Editing a nanobody against the AlgB regulator

The nanobody covered a patch of helices and adjoining loops on the alginate biosynthesis transcriptional regulatory protein AlgB from Desulfovibrionaceae. Glutamates lay on one side of this surface and lysine and arginine on the other, with leucines and methionines among them.

Target sequence, possibly a single domain of the protein: MAEPVVLVIDDEPQLRSNLRDCFEDYGFTVLTAICAEDALEMLLREKVDACTVDIRLPGMTGNEFIAKASRMRPQLKFVIYTGSWNYEIPGDLANAGVTPEEIFNKPCEDPEIIARTIERLIARGAAAPRH

Starting nanobody sequence: QVQLQESGGGLVQPGGSLRLSCAASGSTSGIFVMGWYRQVPGKERELVATILDDGFAMFADSARGRFTISRGNAKNTVYLQMNNLKPEDTAVYYCWSQKPGGSPAETWGQGTQVTVSS

Modelled complex:
């Protein structure tokens, strides 16, 4: 099976680096973006299986990114990694398949749990629903 | 099925301007992204600019500040206004569209030549 490609979207350099290192050790190919606008451009050029999305980004918000990216790439999977303690999934993002199980609060002491969630989401999408 | 037809290419002197047009026809309901790529012989096609159905535009670094992109209201038409053209902008410009869930999801035009020469 091809190695999954994960795009980490966060404007904080230390967090991006920590997630990249953890995810690469887990077996992902990792791309990074500092803002949602750059991430959307990367989706036009790069094969990406999943994104980790910070909701509070400069410019376009993570919610806006997910809404646009899910239309652009219907098979793309999303995990939210946010410092917003009261974050609730907007109805538009529920339609994109984001559920509470894909929301992680900063700081996450064990980022491998995020990687395991991503792997599960990708595997579920690759196994076409039968019934 | 979507078909794309470009127009507006041609020969222009450095510093000049051209406006490219691309009209989508056929099963155009659901087209989400439209835009322009360009190709110099021997190189891969490269993104120039795209625009989403809500007007959000994205540009390659080479185009930012000199080019603008817009999308027609009543028609599935995209325009690329190219200003301050340079010899480096010489390429075949391809219209491109994406219709998520389409068959096919992506459609390319036949291309229009832009030549910037003194």
């Amino acid at each position: 099976m091809a190695e999954p490609v994960v795009l980490v979207i966060d404007d904080e350099p230390q967090l991006r680096s920590n997630l990249r290192d953890c995810f690469e050790d887990y077996g992902f190919t990792v791309l990074t973006a500092i803002c949602a606008e750059d991430a959307l451009e990367m989706l036009l050029r790069e094969k990406v299986d999943a994104c980790t999305v910070d909701i509070r980004l400069p410019g376009m918000t993570g919610n806006e990114f997910i809404a646009k990216a899910s239309r652009m790439r219907p098979q793309l999977k999303f995990v939210i990694y946010t410092g917003s303690w009261n974050y609730e999934i907007p109805g538009d993002l529920a339609n994109a398949g984001v559920t509470p199980e894909e929301i992680f609060n900063k700081p996450c002491e064990d980022p491998e749990i995020i990687a395991r969630t991503i792997e599960r989401l990708i595997a579920r999408g690759a196994a076409a629903p039968r019934h | 099925q979507v078909q794309l037809q470009e127009s507006g290419g041609g020969l222009v002197q450095p510093g000049g301007s051209l406006r490219l047009s691309c009209a989508a026809s056929g099963s155009t309901s659901g087209i989400f992204v439209m835009g322009w790529y360009r190709q110099v012989p021997g190189k891969e096609r490269e993104l120039v600019a795209t625009i989403l159905d809500d007007g959000f535009a994205m540009f390659a670094d080479s185009a930012r500040g000199r080019f603008t992109i817009s999308r027609g209201n009543a028609k599935n038409t995209v325009y690329l206004q190219m200003n301050n053209l340079k010899p480096e902008d010489t390429a075949v410009y391809y219209c491109w569209s994406q219709k998520p869930g389409g068959s096919p999801a992506e459609t390319w035009g036949q291309g229009t030549q832009v030549t910037v020469s003194s």

Residues were numbered sequentially along each chain, without an antibody numbering scheme. All structures and outcomes here were model predictions, and none was checked by experiment.

At the start, the nanobody's D53 and D54 formed salt bridges with target R71 and K68. Its F32, L52, Q98 and P100 gathered around the target stretch from K68 to P74, while its L47, T50, F56, M58 and W96 covered target E37, L40, E41, L44 and M60. Each mutant was built on the current lead, initially this design, and compared with it. Every edit was in the nanobody.

The first mutant was L52Y+Q98L. In CDR2, L52 had rested against target K68, and in CDR3, Q98 had touched target M72 and hydrogen-bonded to its backbone. Predicted affinity increased, and this became the current lead. Y52 reached both K68 and M72, whereas L98 lost the hydrogen bond and only grazed M72 and R73. The nanobody's F56 also gained target K68, and its M58 traded target L44 for E37. The tyrosine ring may have covered the nonpolar parts of lysine and methionine more fully, although the two edits could not be separated.

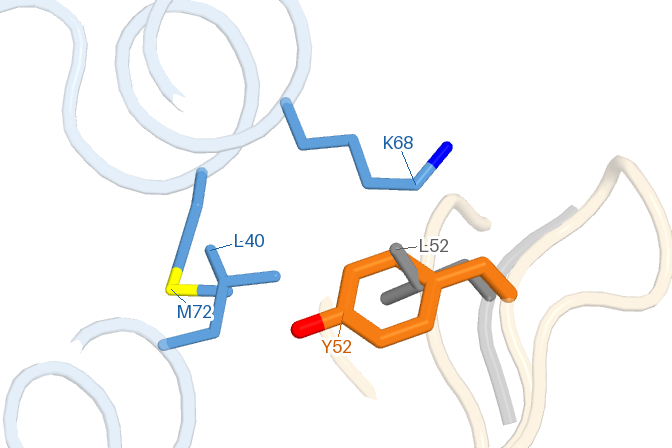
L52Y near target L40, K68 and M72, with the old side chain in gray, the new one in orange and target residues in blue. Throughout, dashed lines are the polar contacts of just the one model drawn; the text goes by what most predictions agree on, which may be fewer bonds.

D53E+F56W enlarged two CDR2 residues: D53, which paired with target R71, and F56, which lay against target M60 and K68. The mutant was expected to be a weaker binder. E53 kept the salt bridge, and W56 added target E37 and L40 to the existing contacts. The contacts did not explain the decline, but they showed that touching more of the target was no guarantee of improvement.

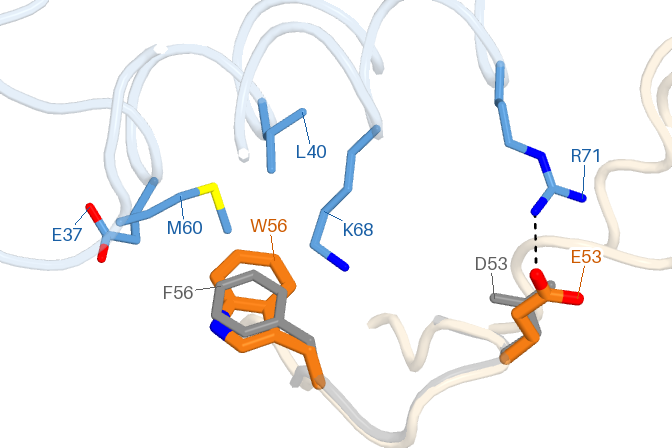
F56W and D53E with target E37, L40, M60, K68 and R71.

In F32V+G102E, the CDR1 residue F32 had spanned target K68, R71 and M72, while G102 in CDR3 had no lasting contact. Predicted affinity was essentially unchanged, and the lead was retained. V32 touched only R71, E102 found no steady partner, and the nanobody's P100 picked up target M72 and P74. The large ring at position 32 seemed dispensable, perhaps because the proline compensated.

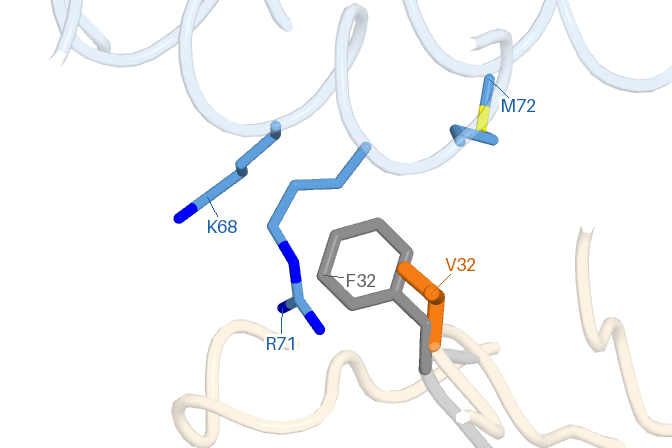
F32V beside target K68, R71 and M72.

F32V+F56Y removed the same ring from target K68, R71 and M72 and added a hydroxyl to the one lying on target M60 and K68. By the score, it was about level with the lead, which stayed. Y56 kept the phenylalanine's partners and V32 again met only R71. The nanobody's P100 gained target P74, while its Y52 lost M72 and its M58 lost E37. Tyrosine appeared to be an acceptable substitute at position 56.

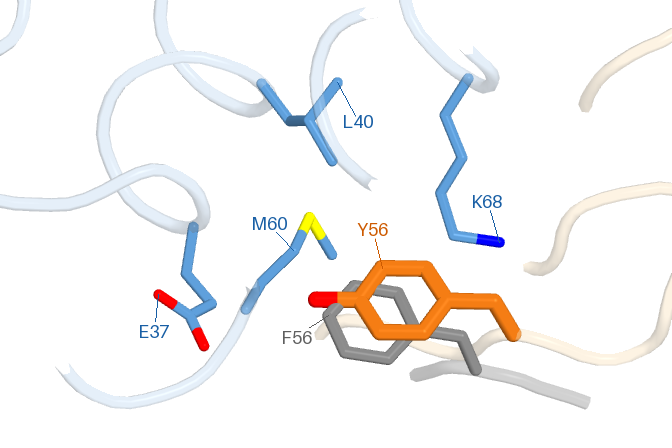
F56Y among target E37, L40, M60 and K68.

D53S+D54R replaced the CDR2 aspartates that bridged to target R71 and K68. Predicted affinity decreased sharply. No reliable bound arrangement emerged, so new contacts could not be assigned. Serine removed one negative charge and arginine reversed the other, which probably turned attraction to this basic part of the target into repulsion.

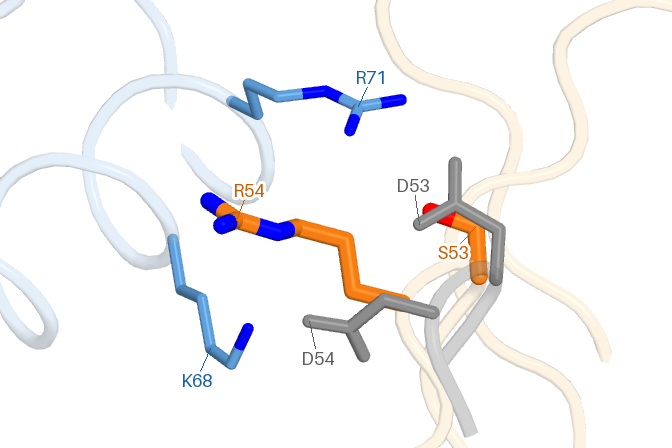
D54R and D53S, overlaid on the lead's pose, with target K68 and R71.

Y52L+P100F restored leucine where Y52 had covered target K68 and M72, and put a ring where the CDR3 proline had met target R71. This mutant was far inferior by the score, and its placement on the target was uncertain. Leucine had been compatible with the starting complex, so P100F was the likelier culprit, though the reversion may have contributed.

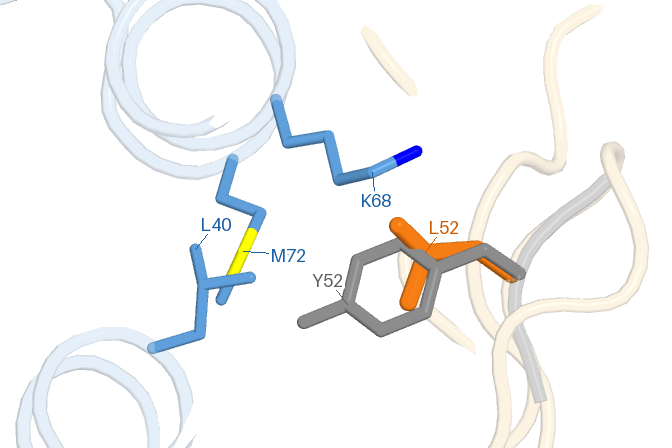
Y52L next to target L40, K68 and M72.

Next came D54Q+M58Y, both in CDR2. D54 had paired with target K68, and M58 had touched target E37 and L40. The result was expected to be a much weaker binder, with no dependable model of the complex. Glutamine can hydrogen-bond but has no charge to offer lysine. That was a plausible cause, although this pair alone could not exclude the tyrosine.

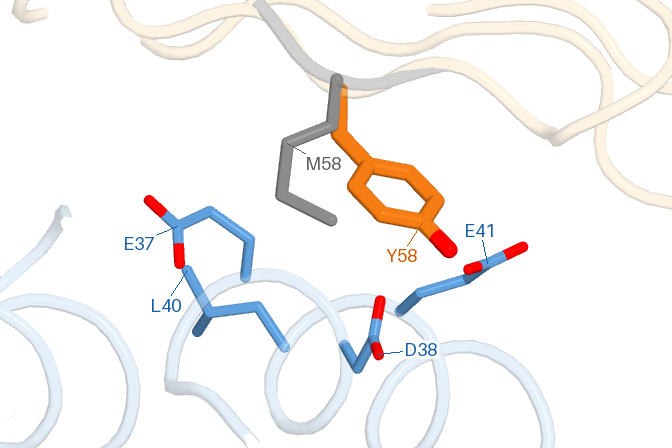
M58Y, superimposed on the lead's pose, with target E37, D38, L40 and E41.

D53E+P100F changed two neighbors of target R71, the salt-bridging D53 and the adjacent P100. Predicted affinity fell steeply, and the binding geometry was unresolved. E53 had still formed its salt bridge when combined with F56W, whereas both mutants carrying F100 lacked a credible complex. This suggested that phenylalanine was too bulky here or reshaped CDR3.

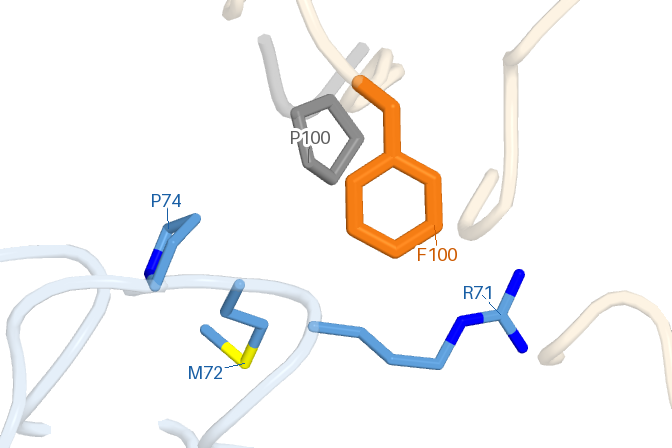
P100F alongside target R71, M72 and P74.

F32V+V33L edited adjacent CDR1 positions. F32 had lain across target K68, R71 and M72, while V33 had made no steady contact. The mutant was expected to be a much stronger binder and became the current lead. V32 touched R71, and L33 now reached M72. The nanobody's Y52 gave up M72 but hydrogen-bonded to the K68 backbone, its P100 gained target P74, and its M58 lost target E37. Since F32V had been neutral in two other pairs, the longer leucine probably drove the gain by supplying a nonpolar partner for methionine, possibly using room that the smaller valine left.

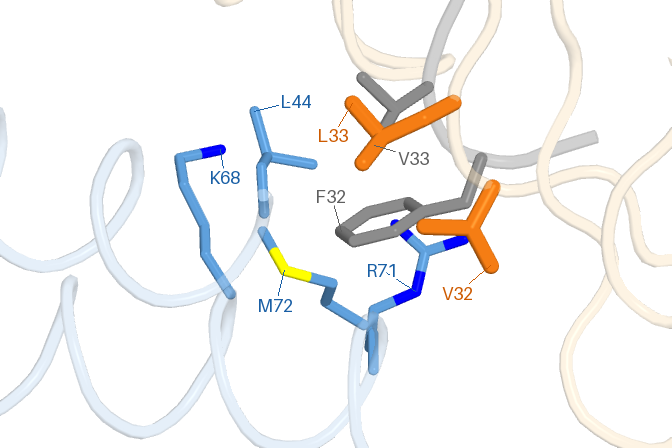
F32V and V33L with target L44, K68, R71 and M72.

D54W+L98F placed aromatic rings where D54 had bridged to target K68 and where L98, in this lead, leaned on target M72. It was far inferior by the score and could not be positioned with confidence. Once more the negative charge facing K68 was gone, though crowding by either ring could also have mattered.

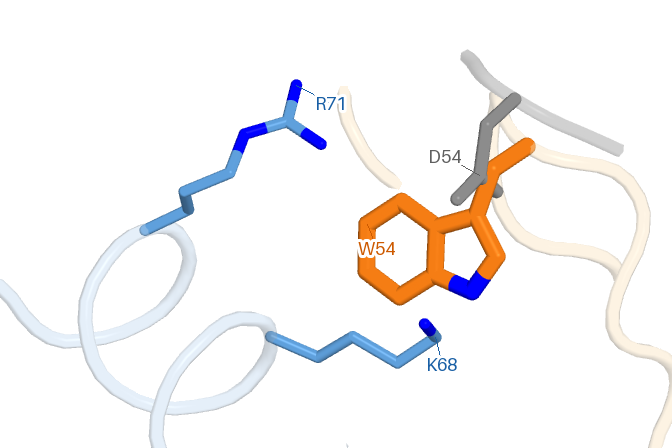
D54W near target K68 and R71.

In V32Y+M58Y, the outgoing valine had touched target R71, and the methionine had stretched over target L40, E41 and L44. Predicted affinity stayed about the same, so neither edit was kept. Y32 contacted K68, R71 and M72 and hydrogen-bonded to the K68 backbone. Y58 met E37 and E41 and hydrogen-bonded to target D38, but left both leucines. Among other shifts, L33 lost M72 and Y52 lost its backbone hydrogen bond, so gains and losses may have cancelled. The tolerance of Y58 here also pointed to D54Q as the earlier problem.

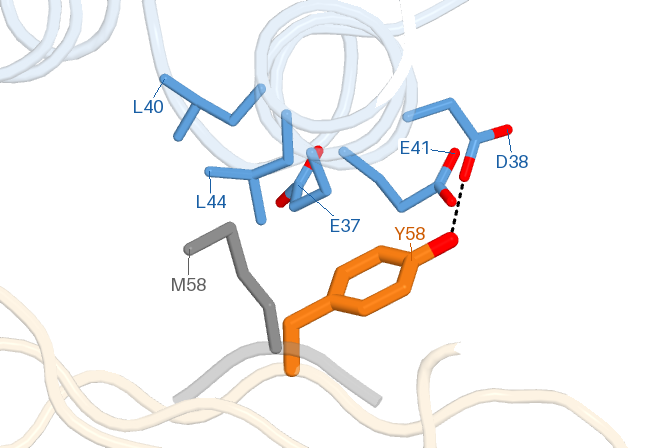
M58Y amid target E37, D38, L40, E41 and L44.

T50Q+D54G altered the CDR2 threonine that just brushed target L44 and the aspartate paired with target K68. A large decrease in affinity was predicted, without a trustworthy bound structure. Arginine, glutamine, tryptophan and glycine at position 54 had now all accompanied this outcome. Each came with a second edit, but the missing carboxylate was the simplest shared explanation.

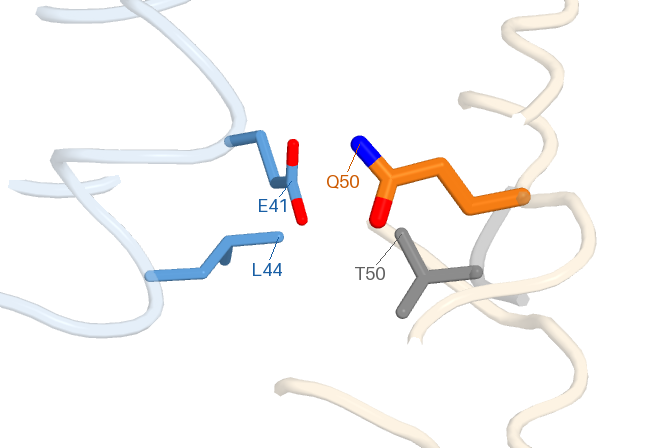
T50Q beside target E41 and L44.

F59M+P100G changed F59 in CDR2, which only skimmed target E41, and P100, which sat against target P74. The mutant was comparable by the score, and the lead stood. M59 remained marginal, and G100 made only faint contact with target R71 and P74. Proline thus seemed unnecessary, which fitted bulk as the trouble with F100.

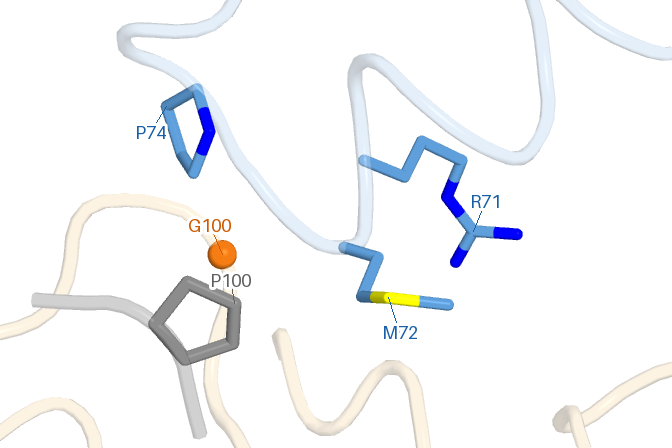
P100G with target R71, M72 and P74.

M58F+W96F replaced two residues bordering target L44: M58, which also touched L40 and E41, and W96 at the base of CDR3. Predicted affinity decreased. F58 lay against target E37 and E41, and F96 had no consistent contact. Y52 lost its backbone hydrogen bond, while the nanobody's E106 gained a salt bridge with target R73 and its P100 gained M72. Uncovering the target leucines may have been costly, and unlike Y58, F58 had no hydroxyl to offer the acidic residues in return.

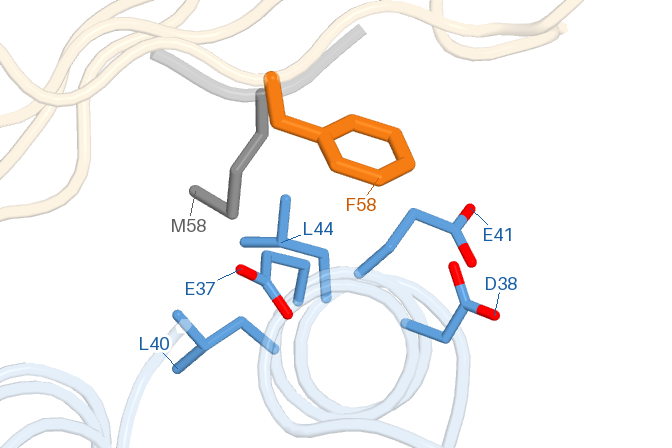
M58F near target E37, D38, L40, E41 and L44.

L33M+F56I swapped the leucine on target M72 and the ring on target M60 and K68. The mutant was expected to bind far more weakly, and no convincing complex was obtained. Both replacements were hydrophobic, so shape probably mattered. Branched isoleucine may have been a poor substitute for a flat ring, or flexible methionine for leucine.

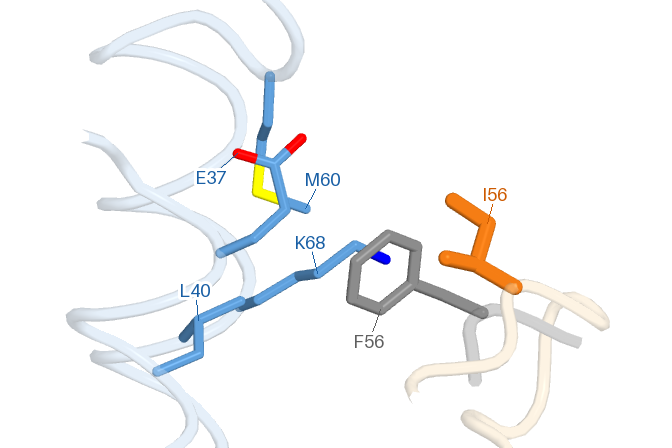
F56I with target E37, L40, M60 and K68.

F56Y+F59Y added hydroxyls to the CDR2 rings that contacted target M60 and K68 and lightly touched target E41, respectively. It was superior by the score and became the current lead. Both tyrosines kept the same partners, while the nanobody's L47 and W96 lost target L44, so the contacts did not account for the gain. F56Y had been neutral alongside F32V, which hinted at Y59 or the changed background, but neither edit was tested alone.

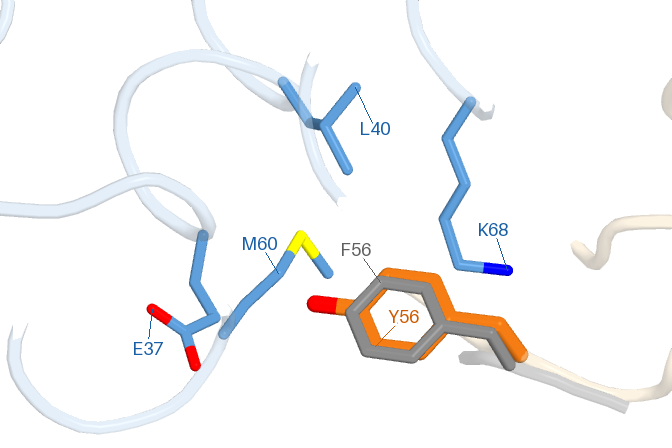
F56Y surrounded by target E37, L40, M60 and K68.

D53W+Y56F replaced the aspartate paired with target R71 and removed the hydroxyl from the ring on target M60 and K68. Predicted affinity dropped greatly. W53 lay against K68 and R71 without a salt bridge, and F56 kept the same contacts. Among other rearrangements, L33 lost M72 and Y52 lost its backbone hydrogen bond. Because F56 had served in earlier leads, the lost charge and added bulk at position 53 were the more likely causes.

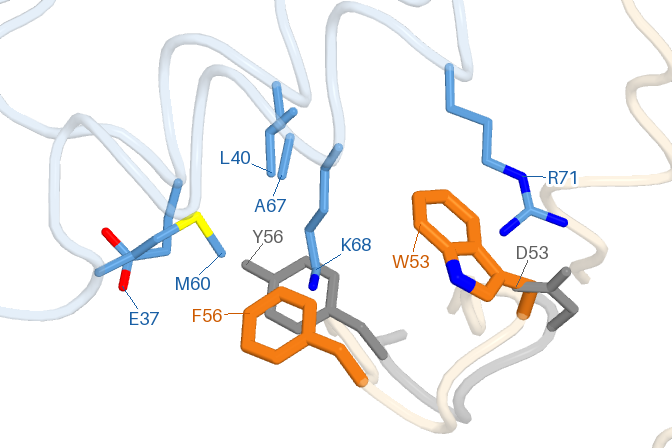
Y56F and D53W with target E37, L40, M60, A67, K68 and R71.

The best design overall was the F56Y+F59Y mutant, which carried F32V+V33L+L52Y+F56Y+F59Y+Q98L relative to the start. It was expected to be a much stronger binder than the starting nanobody, and its interface was modelled with confidence, including a salt bridge from framework R64 to target E41.

Final nanobody sequence: QVQLQESGGGLVQPGGSLRLSCAASGSTSGIVLMGWYRQVPGKERELVATIYDDGYAMYADSARGRFTISRGNAKNTVYLQMNNLKPEDTAVYYCWSLKPGGSPAETWGQGTQVTVSS

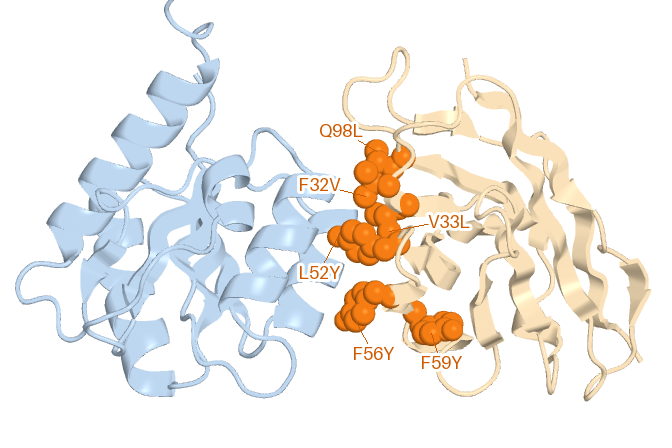
The final complex, with the target in pale blue, the nanobody in pale orange and side chains that differ from the start as orange spheres.

Taken together, the predictions favored aspartates at nanobody positions 53 and 54, facing target R71 and K68. Around those charges they favored well-fitted packing: leucines at 33 and 98 on target M72, with a small valine sufficient at 32, and tyrosine at 52 along target K68, bonded to its backbone. Position 56 suited tyrosine or phenylalanine against target M60 and K68, and methionine at 58 covered target L40, E41 and L44. Tyrosine at 59 accompanied an unexplained gain, and position 100 accepted proline or glycine. The changes to avoid, all inferred from paired edits, were removing or reversing either negative charge, placing phenylalanine at 100 and, less certainly, putting isoleucine or tryptophan at 56 or phenylalanine at both 58 and 96.